Q: Which surface of the target does this minibinder cover?

A: It covers a short helix and the neighboring loops and strands of ureidoglycolate lyase from Pseudomonadota. Every structure and outcome here is computed, not measured.

Q: The target sequence is: MLRIQPRPLTRENFAPFGDVIQIDGSEQFEINSGYTTRVHDLIDIQLDGEDARPQLSFFLGRPRPLEIVTLEKHPLGSQAFYPVEDKRWLVVVAIEPEAESVRAFWASGRQGINYHRDIWHHPLLVLEPQQFVIIDRGGDGPNCDERELDTAVLIEISG

The 69-residue starting binder, our first template, is: GERELRHAARYVRRLQKLELEKLEPEFKKILAAAIRFAIARLKKDNPDGNPRAKRLIAAFSELLAKAES

Modelled complex:
Amino acid sequence: MLRIQPRPLTRENFAPFGDVIQIDGSEQFEINSGYTTRVHDLIDIQLDGEDARPQLSFFLGRPRPLEIVTLEKHPLGSQAFYPVEDKRWLVVVAIEPEAESVRAFWASGRQGINYHRDIWHHPLLVLEPQQFVIIDRGGDGPNCDERELDTAVLIEISG
Amino acid sequence: GERELRHAARYVRRLQKLELEKLEPEFKKILAAAIRFAIARLKKDNPDGNPRAKRLIAAFSELLAKAES
């Protein structure tokens, strides 16, 4: 069983896996006669396959074990997550579905992510009940591949 | 197809905005692998030398050199 510690979530460290949704460091400009700041173009929404369309949903997440045993990926679409409450949460991804490839990030409650199409990740992982806005693919065809890891990965969050 | 080239172009632009030289070595290796995969896919999907695909491969190759430096 491998043990890893989460790293801070940054656009640079997450670049192999997808986009980070945050205000800091994003293109911003004034609209509506200066009464609104637009924080612009934060994610690449990726849609493929028959009858693909974007969907907006809520996920109402409940805490689950920090022992990672399976990963999933969505071959036909990206999947964006933005937290509703300002509580930190965990993002777990991998380039390959193998324990040594697993990486974990601390996301703040003001950071979301967008998994690009076909990126291995763990389902929503929260430390307490937490709500998220989701943008992902609706459409026909199978869109969830799962793989068991060669050994479990424990996410160590003590501190 | 055209959708795939558009996504590749957006990914190039996002990577070009990053300070790649400041990445930790572990993440430089991961990013280099992701870029190599993107290049291989563009070559496989565009064997007849689509001009846009060629430009994207060149842009990814420059990014790869930065990630490996």
């Amino acid at each position: 069983m491998l043990r890893i510690q989460p790293r801070p979530l940054t656009r640079e460290n997450f670049a192999p896996f997808g986009d980070v949704i945050q205000i800091d460091g994003s293109e911003q400009f004034e609209i509506n006669s200066g009464y609104t700041t637009r924080v612009h173009d934060l994610i690449d929404i990726q849609l493929d396959g028959e009858d693909a369309r974007p969907q907006l949903s809520f996920f109402l997440g409940r805490p689950r074990p920090l022992e990672i045993v399976t990963l999933e990926k969505h071959p036909l679409g990206s999947q964006a997550f933005y937290p509703v409450e300002d509580k930190r949460w965990l993002v777990v991804v991998a380039i390959e579905p193998e324990a040594e490839s697993v990486r974990a990030f601390w996301a703040s409650g003001r950071q979301g992510i967008n998994y690009h199409r076909d990126i291995w990740h763990h389902p929503l992982l929260v430390l307490e009940p937490q709500q998220f806005v989701i943008i992902d693919r609706g459409g026909d065809g199978p869109n969830c591949d799962e793989r068991e890891l060669d050994t479990a990965v424990l996410i160590e969050i003590s501190g | 197809g055209e959708r795939e080239l558009r996504h590749a172009a957006r990914y190039v632009r996002r990577l070009q905005k990053l300070e790649l030289e400041k990445l930790e070595p572990e993440f430089k290796k991961i990013l280099a692998a992701a870029i190599r995969f993107a290049i291989a896919r563009l070559k496989k999907d565009n064997p007849d030398g689509n001009p846009r695909a060629k430009r994207l491969i060149a842009a990814f190759s420059e990014l790869l050199a930065k990630a490996e430096s």

What happens on mutating binder leucine 31 to tyrosine?

A: The mutant scores far below the template. Leu31, in the binder's second helix, rests against target Ala15 and Pro16. With tyrosine, no reliable binding pose is predicted, perhaps because the long phenol side chain cannot fit there.

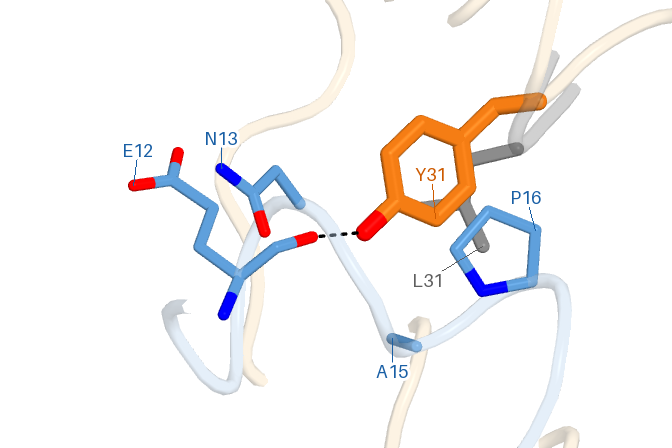
Leucine 31 to tyrosine, with the old side chain gray, the new one orange, and target Glu12, Asn13, Ala15 and Pro16 blue. These views use one predicted model apiece and draw its polar contacts as dashes; the text counts only contacts that most of the models share.

Q: What about leucine 23 to isoleucine with leucine 31 to isoleucine?

A: Together they score far below the template. Loop residue 23 still touches target Glu12, while Ile31 keeps target Pro16 but loses Ala15. Binder Tyr11 also loses target His116. Branching near the backbone may fit poorly, but neither mutation is tested alone.

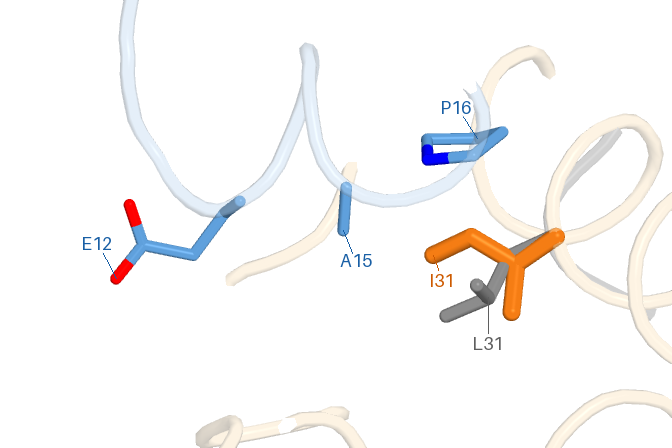
Leucine 31 to isoleucine, beside target Glu12, Ala15 and Pro16.

Q: And arginine 3 to isoleucine?

A: That scores about level with the template. Arg3, in the first helix, hydrogen-bonds to the backbone of target Leu47, whereas isoleucine only grazes Leu47 and Asp48. The bond seems to contribute little.

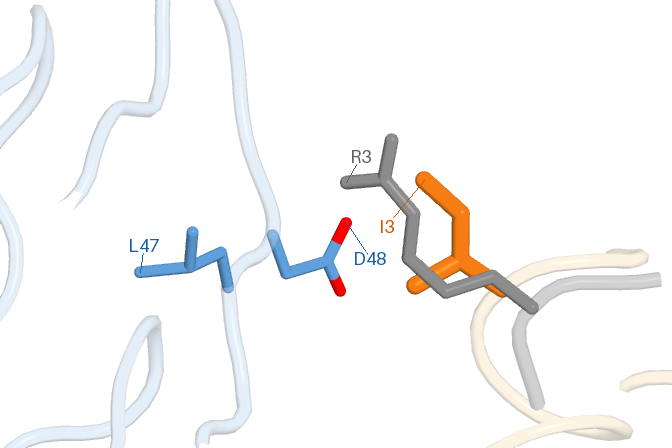
Arginine 3 to isoleucine, near target Leu47 and Asp48.

Q: How does arginine 3 to methionine fare?

A: The score is essentially unchanged, so Arg3 stays. Methionine also just brushes target Leu47 and Asp48, and binder Glu4 loses its salt bridge to target Arg117. This end of the helix appears tolerant.

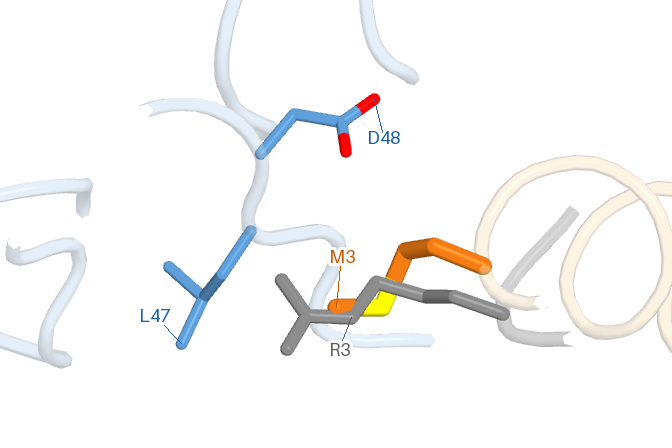
Arginine 3 to methionine, near target Leu47 and Asp48.

Q: What does alanine 34 to tryptophan do?

A: It scores far below the template. The methyl group of Ala34, in the second helix, sits against target Pro16. The mutant has no dependable predicted placement, which suggests there is no room for a bulky indole.

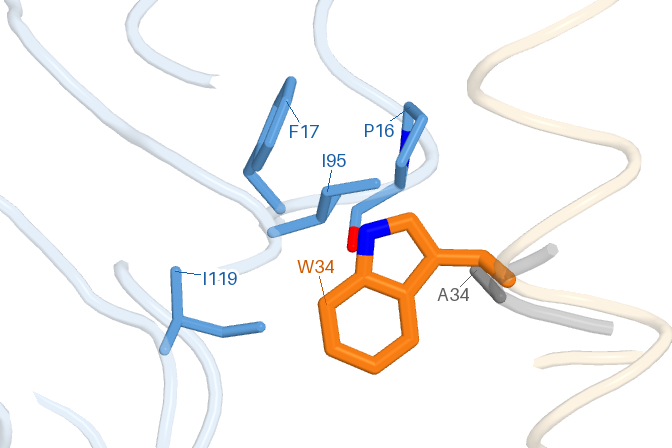
Alanine 34 to tryptophan, with target Pro16, Phe17, Ile95 and Ile119.

Q: And arginine 10 to methionine with phenylalanine 27 to leucine?

A: This pair scores far below the template. In the first helix, Met10 still touches target Asp44 but lacks arginine's salt bridges to Asp41 and Asp44 and its hydrogen bond to the Ile43 backbone. In the second, Leu27 keeps target Asn13 but loses Arg7 and Phe105. Binder Arg3 loses its hydrogen bond too. Either mutation could be responsible, or both.

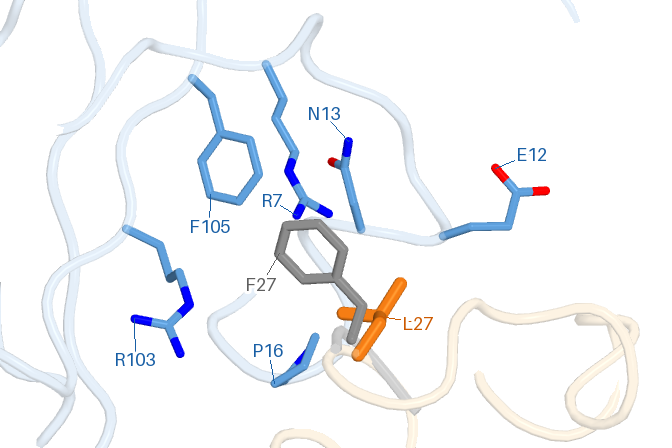
Phenylalanine 27 to leucine, among target residues including Arg7, Asn13 and Phe105.

Q: What about leucine 31 to histidine?

A: It scores far above the template and takes its place. His31 keeps the contact with target Pro16, gives up Ala15, and hydrogen-bonds to the Glu12 backbone. Its compact polar ring plausibly supplies a bond that leucine and isoleucine cannot, without tyrosine's length. Elsewhere, binder Arg10 trades its salt bridge with target Asp44 for a bond to the Asp41 backbone, and binder Tyr11 loses target Ala15 and His116.

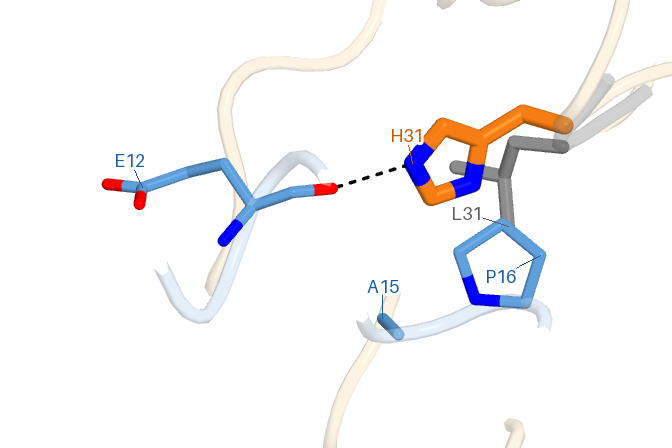
Leucine 31 to histidine, beside target Glu12, Ala15 and Pro16.

Q: With His31 in place, how does phenylalanine 27 to aspartate do?

A: The score falls far below the template's. Asp27 forms a salt bridge with target Arg7, but the ring's packing against Arg7, Asn13 and Phe105 disappears. Binder Arg10 also switches from target Asp41 to a salt bridge with Asp44. A charge pair apparently cannot replace that broad aromatic surface.

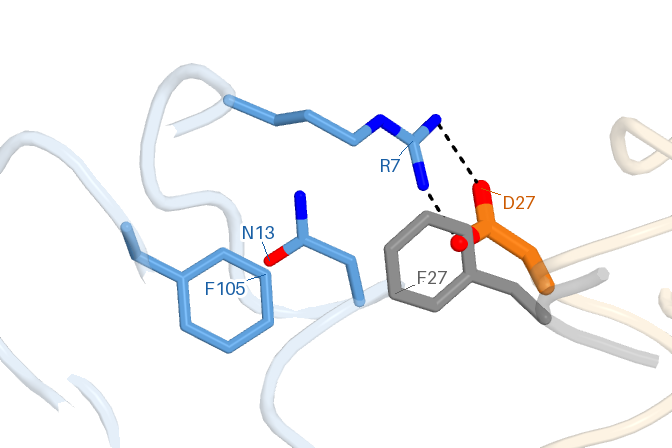
Phenylalanine 27 to aspartate, with target Arg7, Asn13 and Phe105.

Q: And the binder's histidine 7 to glutamate?

A: That mutant scores far below the template. His7, in the first helix, hydrogen-bonds to target Asp44 and lies against Asp44 and Gln46. Glutamate keeps Gln46 and pairs with target Arg117, but loses Asp44, whose negative charge probably suits it poorly. Binder Arg10 also loses its bonds to the target backbone at Asp41 and Ile43.

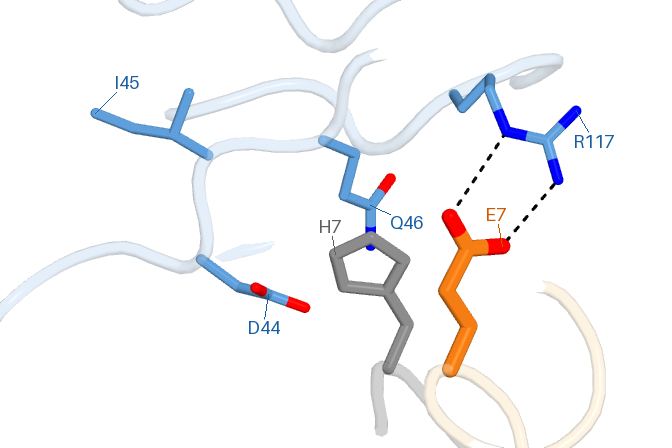
Histidine 7 to glutamate, near target Asp44, Gln46 and Arg117.

Q: What about histidine 7 to arginine?

A: It too scores far below the template. Arginine keeps target Gln46 and forms a salt bridge with Asp48, but leaves Asp44 and approaches the positively charged Arg117. Binder Arg10 again loses both backbone bonds, and binder Phe37 loses target Ile95. Neither charge seems to substitute for histidine's fit.

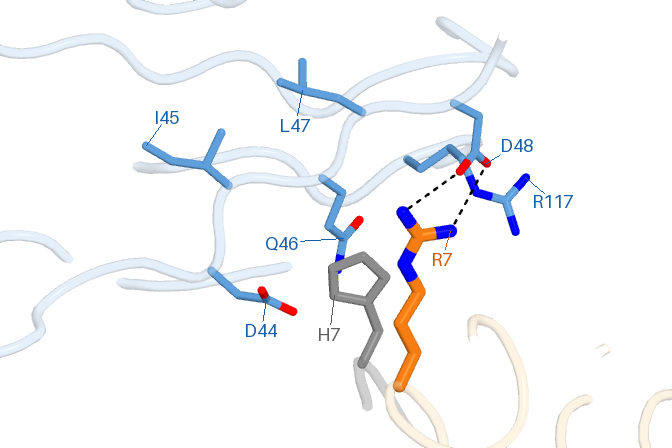
Histidine 7 to arginine, near target Asp44, Gln46, Asp48 and Arg117.

Q: How does phenylalanine 37 to lysine fare?

A: It scores above the template and is carried forward. Phe37, in the second helix, leans on target Ile95 and Glu96. Lysine instead hydrogen-bonds to the Ile95 backbone and forms a salt bridge with Glu96, while binder Ile30 gains contact with Ile95. A flexible, positive side chain likely complements this acidic loop better than a ring does.

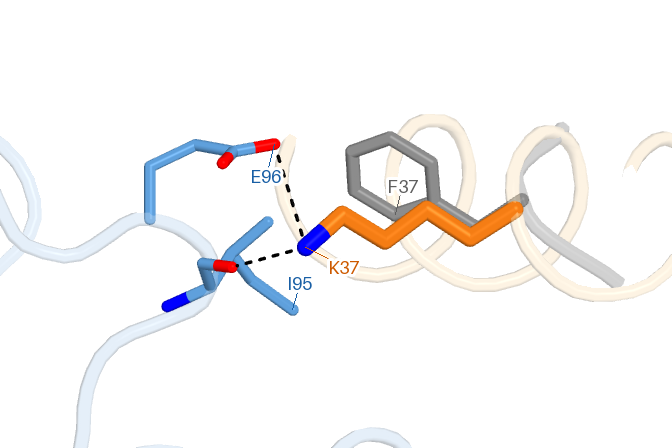
Phenylalanine 37 to lysine, beside target Ile95 and Glu96.

Q: And histidine 7 to asparagine?

A: This one scores below the template. Asparagine touches target Gln46 but loses Asp44. Binder Arg10 gains a salt bridge to Asp44 while losing its links to target Asp41 and Ile43. All three replacements cost Arg10 its backbone bonds, so His7 may help position that neighbor.

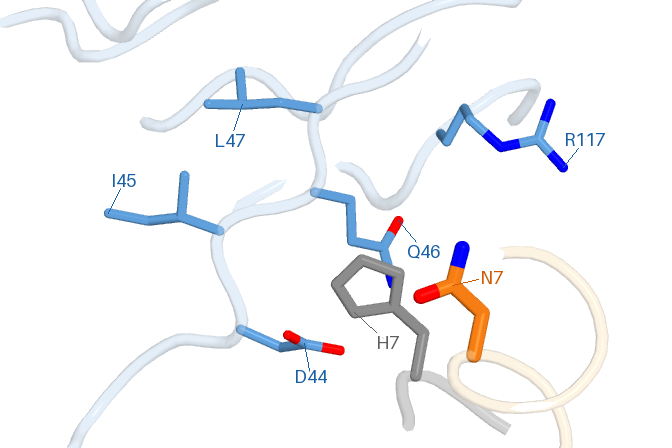
Histidine 7 to asparagine, near target Asp44, Ile45 and Gln46.

Q: What does glutamate 24 to aspartate do?

A: It scores on a par with the template, which keeps Glu24. Either acid in this binder loop pairs with target Arg7, so length seems unimportant. An added contact between binder Glu26 and target Arg103 brings no evident benefit.

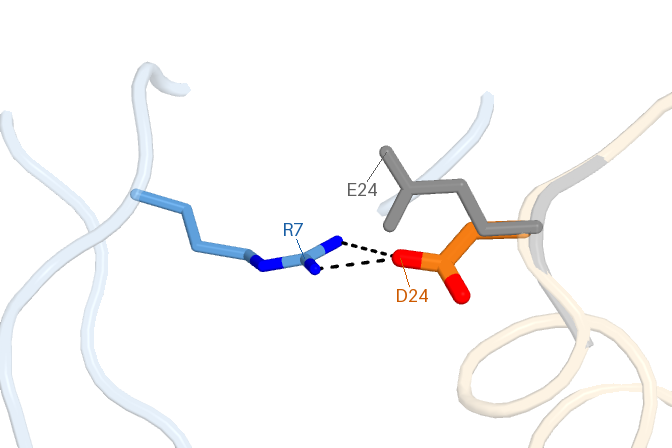
Glutamate 24 to aspartate, beside target Arg7.

Q: What about leucine 18 to phenylalanine with alanine 33 to isoleucine?

A: The double mutant scores above the template and replaces it. In the loop, Leu18 touches only target Glu12, whereas Phe18 spreads across Arg11, Glu12 and Ala15. In the second helix, Ile33 settles against target Ile95, which alanine hardly reaches. Binder Glu26 also gains packing with target Arg103. Both larger side chains plausibly bury more surface, but their contributions cannot be separated.

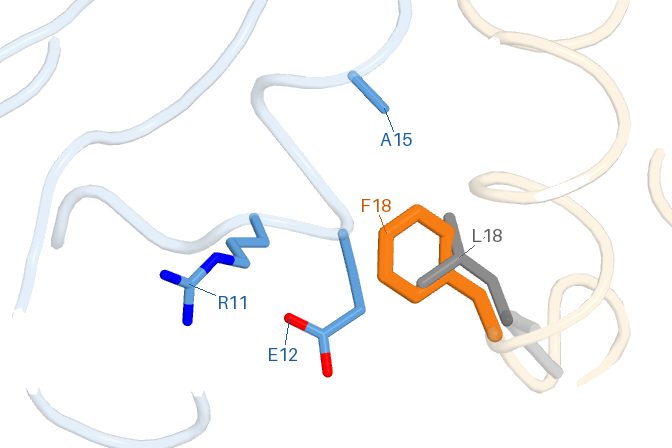
Leucine 18 to phenylalanine, with target Arg11, Glu12 and Ala15.

Q: And phenylalanine 27 to tyrosine?

A: The two score about the same, and Phe27 stays. Tyrosine preserves the contacts with target Arg7, Asn13 and Phe105, supporting the idea that the aromatic ring is what matters here.

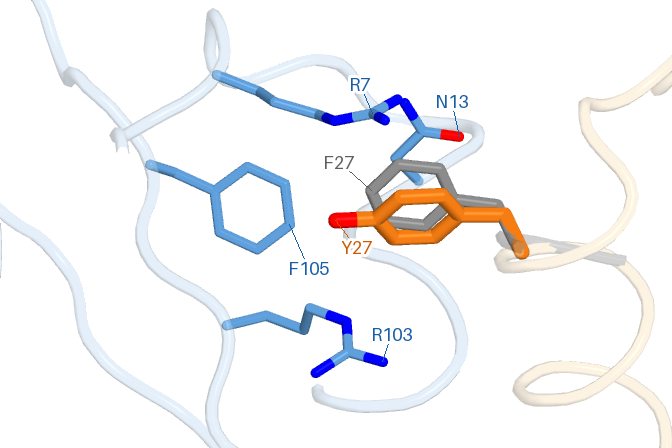
Phenylalanine 27 to tyrosine, among target Arg7, Asn13, Arg103 and Phe105.

Q: How about glutamate 4 to histidine with isoleucine 33 to leucine?

A: The mutant scores roughly level with the template, and neither mutation is kept. In the first helix, His4 removes a negative charge near target Asp48 but makes no consistent contact. Leu33 still meets target Ile95. Binder Lys37 swaps its bond to Ile95 for packing, binder Ile30 loses Ile95, and binder Leu23 loses target Glu12. These effects may cancel or may all be small.

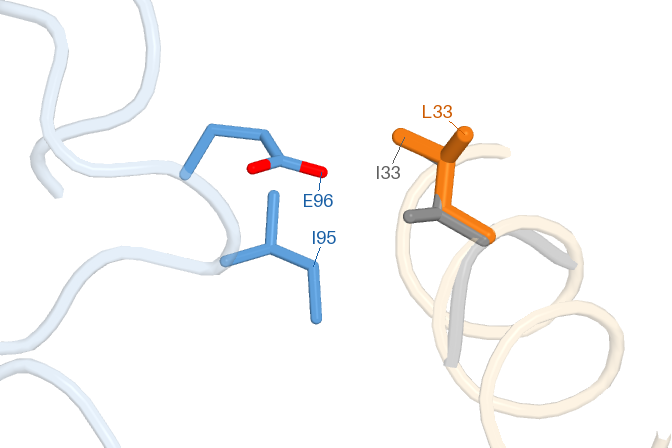
Isoleucine 33 to leucine, beside target Ile95 and Glu96.

Q: Which design is best overall?

A: The one combining leucine 18 to phenylalanine, leucine 31 to histidine, alanine 33 to isoleucine and phenylalanine 37 to lysine. It scores far above the start, with a confidently predicted interface.

Its sequence is: GERELRHAARYVRRLQKFELEKLEPEFKKIHAIAIRKAIARLKKDNPDGNPRAKRLIAAFSELLAKAES

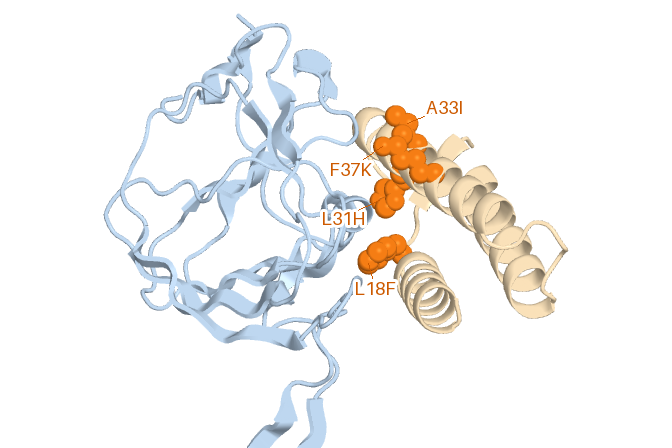
The whole final complex, with the target pale blue, the binder pale orange and side chains that differ from the start as orange spheres.

Q: What does this target want from a binder?

A: Against the target's short helix, the predictions favor histidine at binder position 31, bonding to the Glu12 backbone, and a small residue at 34 beside Pro16. They favor an aromatic ring at 27, meeting target Arg7, Asn13 and Phe105, and lysine at 37 for target Glu96. Larger hydrophobic residues at 18 and 33 help when introduced together.

Along the target's acidic loop, they favor binder His7 on Asp44, with binder Arg10 and Arg14 bonding to the backbone, though neither arginine is mutated alone. Binder position 3 appears tolerant, and 24 accepts either acid. For predicted binding, avoid tryptophan at 34, tyrosine at 31, losing the ring at 27, and trading His7 away, even for a new salt bridge.